The target is an ATPase from Fundicoccus ignavus, possibly a single domain of it.

Target sequence: MANINELVERVVSKETNLLEEKVANRRIETHKALEKKKNEYREKLNVEKEKIDSKIKERYQISRQSQNIAHRDQLLTEKQSLLQEVFAAAQTALDQISTEELQAFFLDVVQQFKHQGQLMILLGEVSQEKITQAWLDTLNIEGVQLQLSPNIITQEGGFIIERGGIQYNFLNETLIQDAKTKMTVEIARLFNQ

Starting minibinder sequence: MDEDETDKRREILEELAWVLLMLIPFLMPRIDGGGGKPNSPYARLIIKVLKIALERVLKPIDQ

Backbone model:
């Protein structure tokens, strides 16, 4: 009889200690799992933060490069606009050259046609009073006969030389366009650096 | 006309004038082919009218 109460207390104490040990172990496991999750989230957050920072840095560099390109493109556009003004003014100046200057140029061109026989000359409207058949007849170019065509090229200056169906174009617009084309590649290289 | 815009335009035109002078040897007549000669009648005519054109583009700024 005296030992029954001691036996019950031993069994209760043993079961209580076993339960307390299980709870303590579960708390350790839960704490360990929580710390692992916190570290996982901490690492994920750092990775996303670094990813965002890298993306912001990249956007800033792209924006700065885009701004520099835009400034260069605006400057190139302004240079090309002024270049167009210069060539337009050059065509106007070419239309306004003196009779003597046009005749000197014409004579130098026709000298390259020595011994080519019959040449037909088509005049631009702007230039028609500067080159006449009477003046052509005063020229003594070996092996060349010069004849004005009755066909006038409207709204043009300068002339076309026709030999055997081949046309050699010396119209003012063509002369300026040829100069512009030959120079534009080199001008773009020098302006673009 | 704005003074800053006038100075910028003048600087561009001076650069164009220097570039055009450097390109004179490369002007080619339609008949001659190949590289242009400084004495060619085409080159002389184009240089003259480009010089006049540069002067005219500058003068509207000064008026």
């Amino acid at each position: 009889m005296a030992n029954i109460n001691e036996l019950v207390e031993r069994v209760v104490s043993k079961e209580t200690n076993l339960l307390e040990e299980k709870v303590a172990n579960r708390r350790i496991e839960t704490h360990k799992a929580l710390e692992k999750k916190k570290n996982e989230y901490r690492e994920k957050l750092n990775v996303e933060k670094e990813k965002i920072d890298s993306k912001i840095k990249e956007r800033y560099q792209i924006s700065r490069q885009s701004q520099n390109i835009a400034h260069r493109d605006q400057l190139l556009t302004e240079k090309q606009s002024l270049l167009q003004e210069v060539f337009a003014a050059a065509q106007t100046a070419l239309d306004q050259i003196s009779t003597e200057e046009l005749q000197a140029f014409f004579l130098d061109v026709v000298q390259q046609f020595k011994h080519q026989g019959q040449l037909m000359i088509l005049l631009g409207e702007v230039s028609q009073e500067k080159i006449t058949q009477a003046w052509l007849d005063t020229l003594n170019i070996e092996g060349v006969q010069l004849q004005l065509s009755p066909n006038i090229i409207t709204q043009e200056g300068g002339f076309i030389i026709e030999r055997g169906g081949i046309q050699y174009n010396f119209l003012n617009e063509t002369l300026i366009q040829d100069a512009k084309t030959k120079m534009t590649v080199e001008i773009a290289r020098l302006f673009n650096q | 006309m704005d003074e800053d815009e006038t100075d910028k335009r003048r600087e561009i035109l001076e650069e164009l004038a220097w570039v055009l002078l450097m390109l004179i040897p490369f002007l080619m007549p339609r008949i001659d082919g190949g590289g242009g000669k400084p004495n060619s009648p085409y080159a002389r005519l184009i240089i003259k009218v480009l010089k006049i054109a540069l002067e005219r583009v500058l003068k509207p700024i000064d008026q």

All structures and changes in binding described here were predicted by computation, and none was measured.

## Mutant 1: K8->R

Binding was evaluated for the binder substitution K8->R, which was predicted to help. In helix 1, lysine had formed a salt bridge with target E78, and arginine kept it. Its broader charged group may suit that carboxylate better, but the contacts did not clearly explain the gain, and binder V49 even lost its contact with target A90. This mutant became the working design.

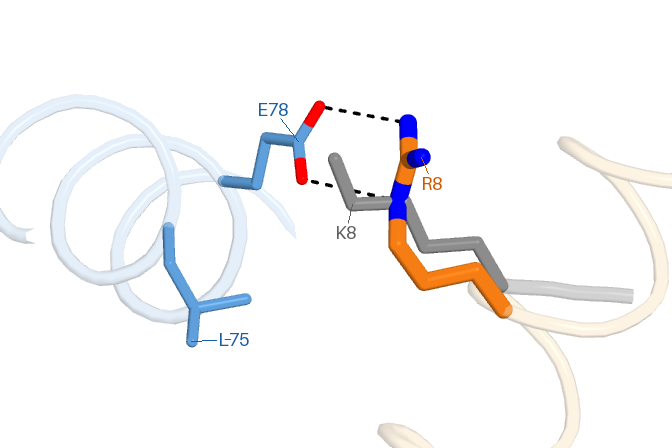
K8->R beside target L75 and E78, with the old side chain in gray, the new one in orange and target residues in blue. The close-ups each come from a single predicted structure, whose polar contacts are dashed; the description keeps to bonds found in a majority of the models.

## Mutant 2: S40->K

Set against the working design, S40->K was predicted to match it. Neither serine nor lysine at this binder loop position made lasting contact with the target, so the added charge had no evident partner. The substitution was not kept.

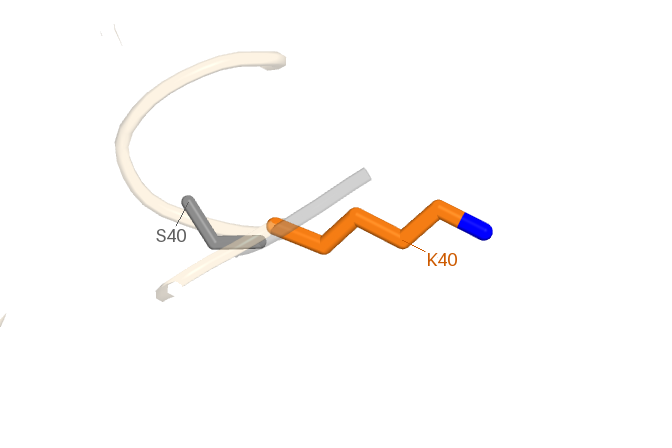
S40->K, with no target residue near enough to be drawn.

## Mutant 3: V19->F

With V19->F on the binder, predicted binding went down. Valine in helix 1 had rested against target I187 and L190. Phenylalanine kept L190 but traded I187 for E186, and a charged neighbor is probably a poorer partner for a nonpolar ring. Valine stayed.

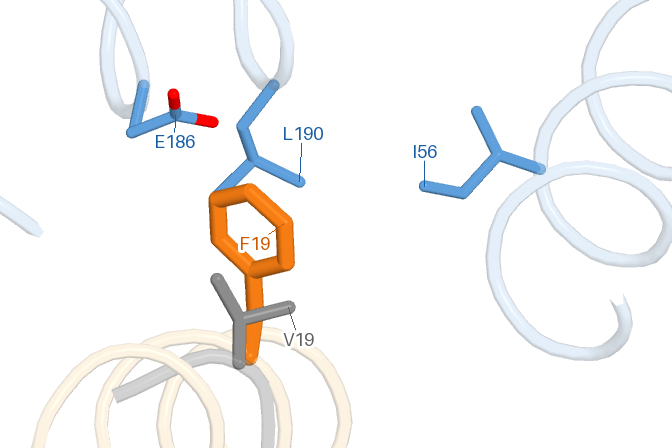
V19->F near target I56, E186 and L190, with the old binder laid onto the new pose.

## Mutant 4: Y42->A and P60->K

The predicted effect of Y42->A with P60->K was improved target engagement. In helix 2, tyrosine had leaned on target L175 and hydrogen-bonded to the backbone of L175 and A179, whereas alanine only grazed F105 and L175. Farther along the helix, lysine brushed target E85, where proline had made no lasting contact.

The loss of hydrogen bonds was therefore affordable. Alanine may have eased crowding, or removing proline may have steadied the helix, but neither substitution was tested alone. Both entered the working design.

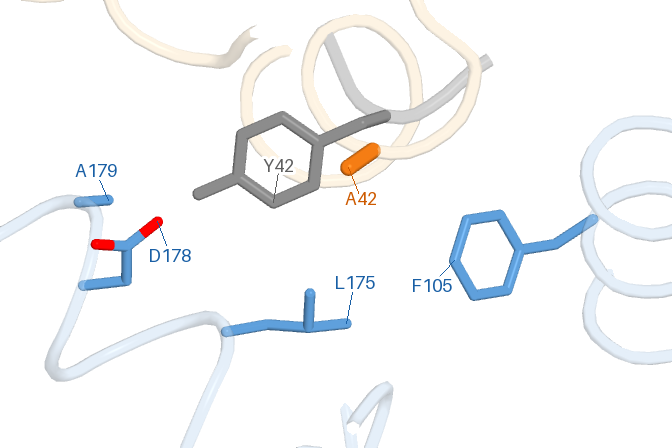
Y42->A among target F105, L175, D178 and A179.

## Mutant 5: L16->M

Binding was computed for L16->M, which neither helped nor hurt. Leucine in helix 1 had sat against target L82, L83, I187 and F191, and methionine retained all but I187. A nonpolar side chain of similar size apparently served this patch about equally well. Leucine was retained.

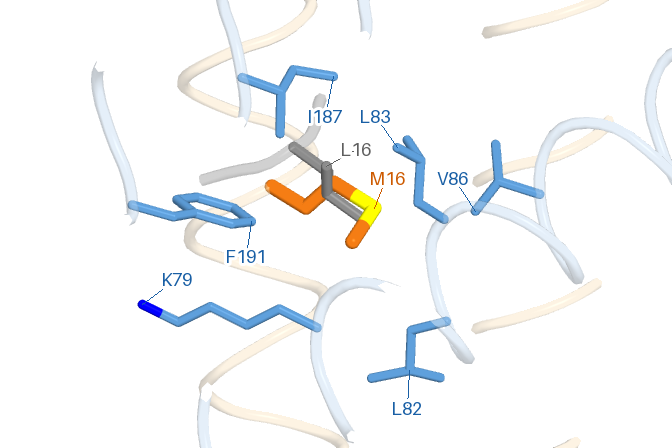
L16->M among target K79, L82, L83, V86, I187 and F191.

## Mutant 6: R56->Q

Compared with the working design, R56->Q was predicted to underperform. Arginine in helix 2 had skimmed target A89, T92, A93 and Q96, while the shorter, neutral glutamine only just reached A89. Light contacts can evidently matter, although the lost charge may also have contributed. Arginine stayed.

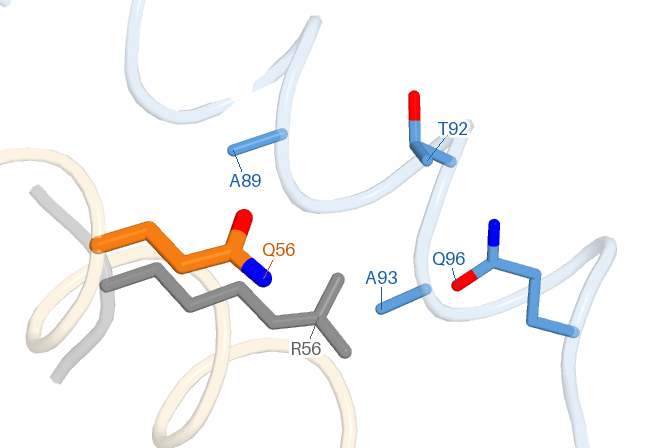
R56->Q beside target A89, T92, A93 and Q96.

## Mutant 7: A53->F

Placing A53->F on the binder sent predicted binding sharply down. Alanine in helix 2 had nestled against target V86, A89 and A90. The mutant could not be placed reliably on the target, so its contacts were unknown. Most likely the ring was too large for a spot where the helices approached closely. It was discarded.

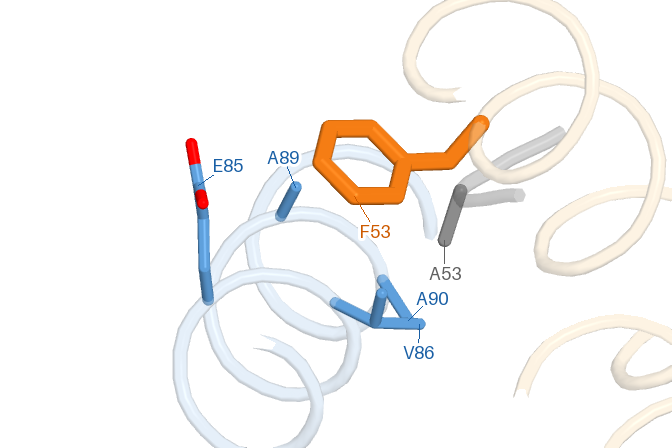
A53->F with target E85, V86, A89 and A90.

## Mutant 8: L45->M

Modelled target engagement improved with L45->M. Like leucine, methionine in helix 2 lay against target L94 and F105. Elsewhere, binder L27, D32 and I46 gained contacts with target E186, Q112 and I176, respectively, while binder V19 lost target L190. The flexible, unbranched side chain may have let the surrounding interface settle better. M45 joined the working design.

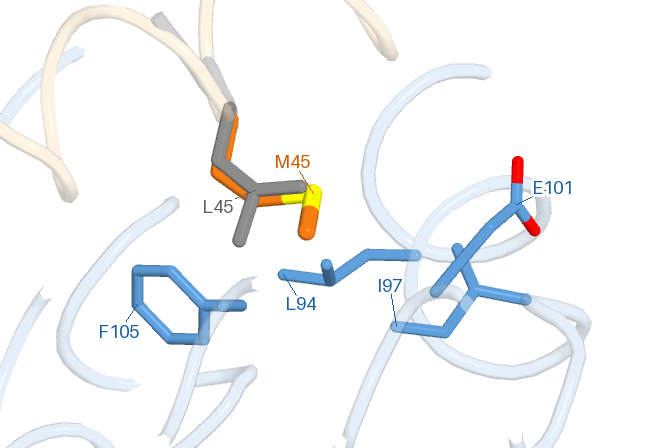
L45->M near target L94, I97, E101 and F105, with the old binder laid onto the new pose.

## Mutant 9: L16->F and R56->V

Binding was evaluated for L16->F with R56->V, a pair predicted to make little difference. Phenylalanine kept target L82, L83 and I187 and added K79 and M183. Valine replaced arginine's glancing contacts with firmer ones on target V86 and A89.

The binder also shifted, and its L20, L23 and I24 lost target F87, E186 and M183, respectively. Gains and losses may have cancelled. Neither substitution was kept.

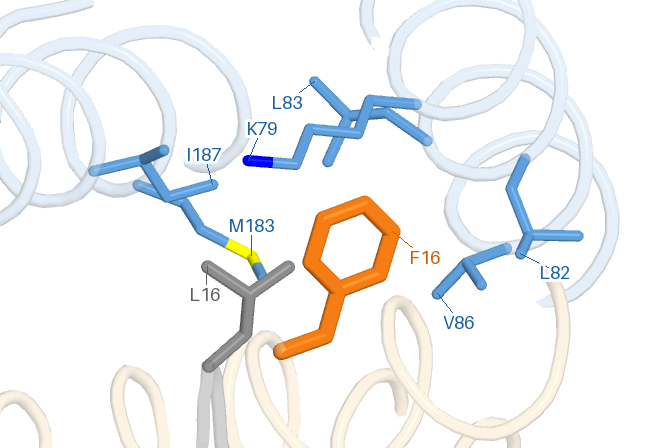
L16->F near target K79, L82, L83, M183 and I187, with the old binder laid onto the new pose.

## Mutant 10: I31->F and K37->P

The pair I31->F and K37->P was predicted to fall short of the working design. From the binder loop, I31 had tucked against target F113, Y168 and F170 and made a backbone hydrogen bond to Q112. Phenylalanine held none of these contacts.

Position 37 had no lasting target contact before or after. Loss of the I31 anchor was thus the likelier cause, though proline could also have reshaped the loop. Both were dropped.

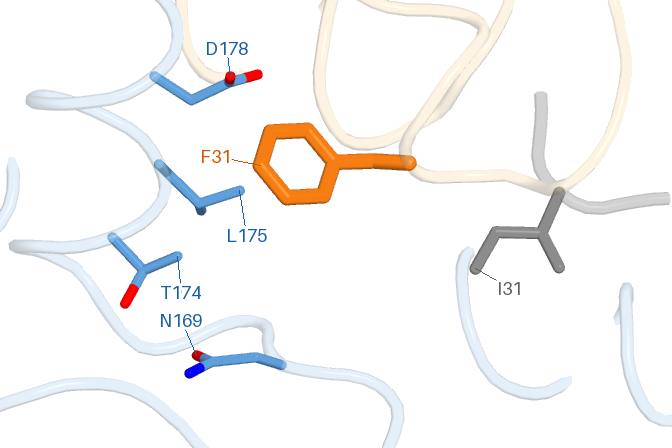
I31->F near target N169, T174, L175 and D178, with the old binder laid onto the new pose.

## Mutant 11: L16->F and A42->R

With L16->F and A42->R on the binder, predicted binding fell steeply. Phenylalanine gained target K79 and F191 but lost L83. Where alanine had made only light contact, arginine pressed on target L175, formed a salt bridge with D178 and hydrogen-bonded to the N169 backbone.

However, the binder moved, and its R8 and R9 lost their salt bridges to target E78 and E85. Attractive local contacts seem to have come at the expense of the overall fit. The pair was set aside.

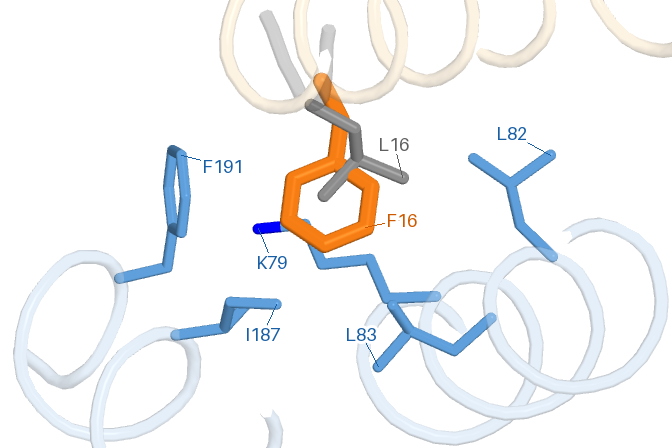
L16->F near target K79, L82, L83, I187 and F191, with the old binder laid onto the new pose.

## Mutant 12: L16->F and L20->I

The computed effect of L16->F with L20->I was reduced target engagement. Phenylalanine kept leucine's partners and added target F191. One turn along helix 1, L20 had reached target L83, F87 and M183, but isoleucine reached only M183. Branching nearer the backbone may have fitted this site poorly, although L20->I was never tested alone. Both leucines stayed.

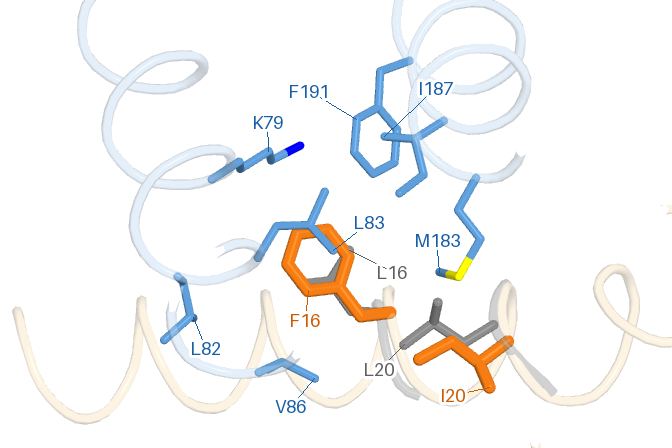
L16->F and L20->I among target K79, L82, L83, V86, M183, I187 and F191.

## Mutant 13: S40->K

Binding was evaluated for S40->K on the updated working design, where it was predicted to hurt. Unlike serine, lysine brushed target Q112. Helix 1 contacts also rearranged, with some gained but binder L16, L20 and L23 losing target L82, F87 and M183, respectively. How a loop substitution would cause this was unclear. It was not kept, and showed that a substitution neutral in one background can be costly in another.

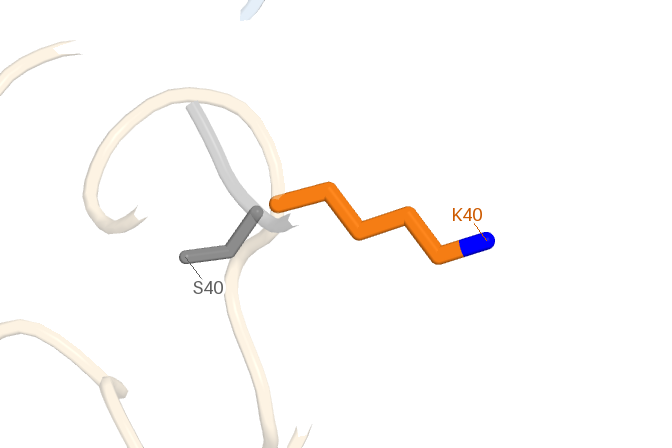
S40->K, with no target residue close enough to appear.

## Mutant 14: P41->M and R56->Y

Against the working design, P41->M with R56->Y was predicted to do far worse. At the start of helix 2, proline had touched target F105, D108, V109 and Q112, and methionine kept only V109 and Q112. Tyrosine lay against target E85, V86 and A89 and hydrogen-bonded to E85.

The binder shifted, separating its L20 from target F87 and its I24 from target M183. Either substitution could have been responsible, and neither was kept.

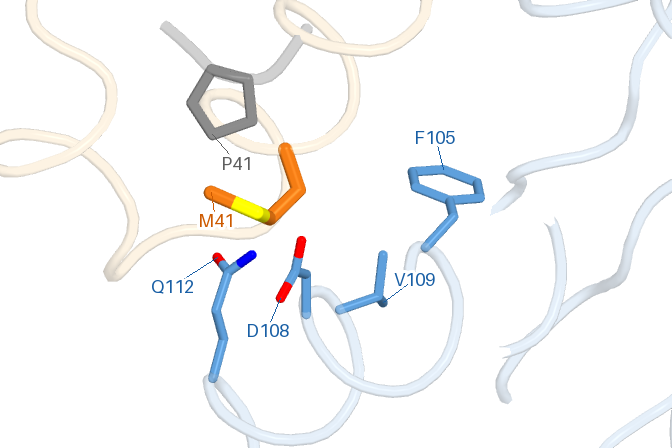
P41->M near target F105, D108, V109 and Q112, with the old binder laid onto the new pose.

## Mutant 15: R9->L and R56->W

With R9->L and R56->W on the binder, predicted binding dropped far below that of the working design. Leucine in helix 1 preserved contact with target L82 but gave up the salt bridge to E85. Tryptophan settled on target E85, V86 and A89.

As in the tyrosine mutant, the binder moved and its L20 and I24 lost target F87 and M183. This suggested that a large ring at position 56 displaces the binder, though neither ring was tested alone. The pair was discarded.

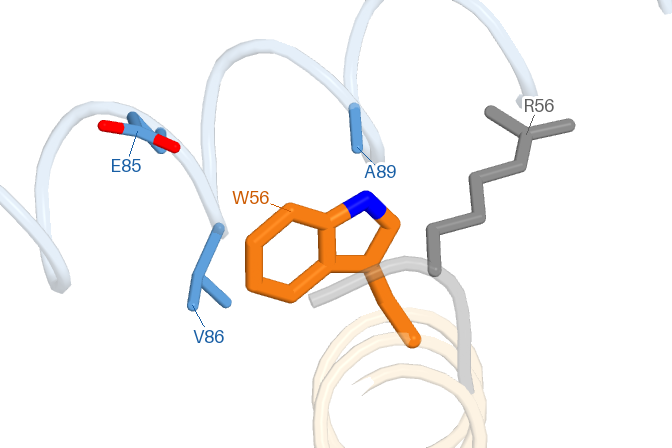
R56->W near target E85, V86 and A89, with the old binder laid onto the new pose.

## The final design

The best design was mutant 8, which carried K8->R, Y42->A, L45->M and P60->K. It was predicted to bind far better than the starting design, with a confidently modelled interface.

Final sequence: MDEDETDRRREILEELAWVLLMLIPFLMPRIDGGGGKPNSPAARMIIKVLKIALERVLKKIDQ

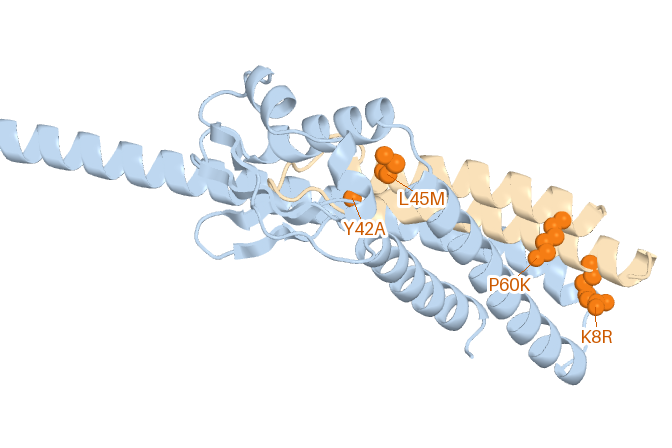
The final complex, with the target in pale blue, the binder in pale orange and the substituted side chains as orange spheres.

## What the predictions favored

The predictions favored a nonpolar core of closely fitted side chains. On binder helix 1, L16 and L20 covered target L82, L83, F87, M183 and I187, with methionine tolerated at 16. On helix 2, methionine was preferred to leucine at 45, facing target L94 and F105, and a small alanine suited 53, facing target V86, A89 and A90. Binder I31 anchored the loop on the target's aromatic patch, and binder P41 lay against target F105 and V109.

Around this core, complementary charges paired binder R8, R9, E15, R44 and K48 with target E78, E85, K79, D108 and E101, respectively. Arginine was preferred to glutamine at binder position 56, and A42 and K60 were favored as a pair.

The predictions argued against phenylalanine at binder position 19 and especially 53, and against lysine at 40 in the final background. Paired substitutions also cast doubt on rings at 31 and 56, isoleucine at 20, arginine at 42, and replacing R9 or P41. New local contacts brought no predicted benefit when the binder shifted away from those it already had.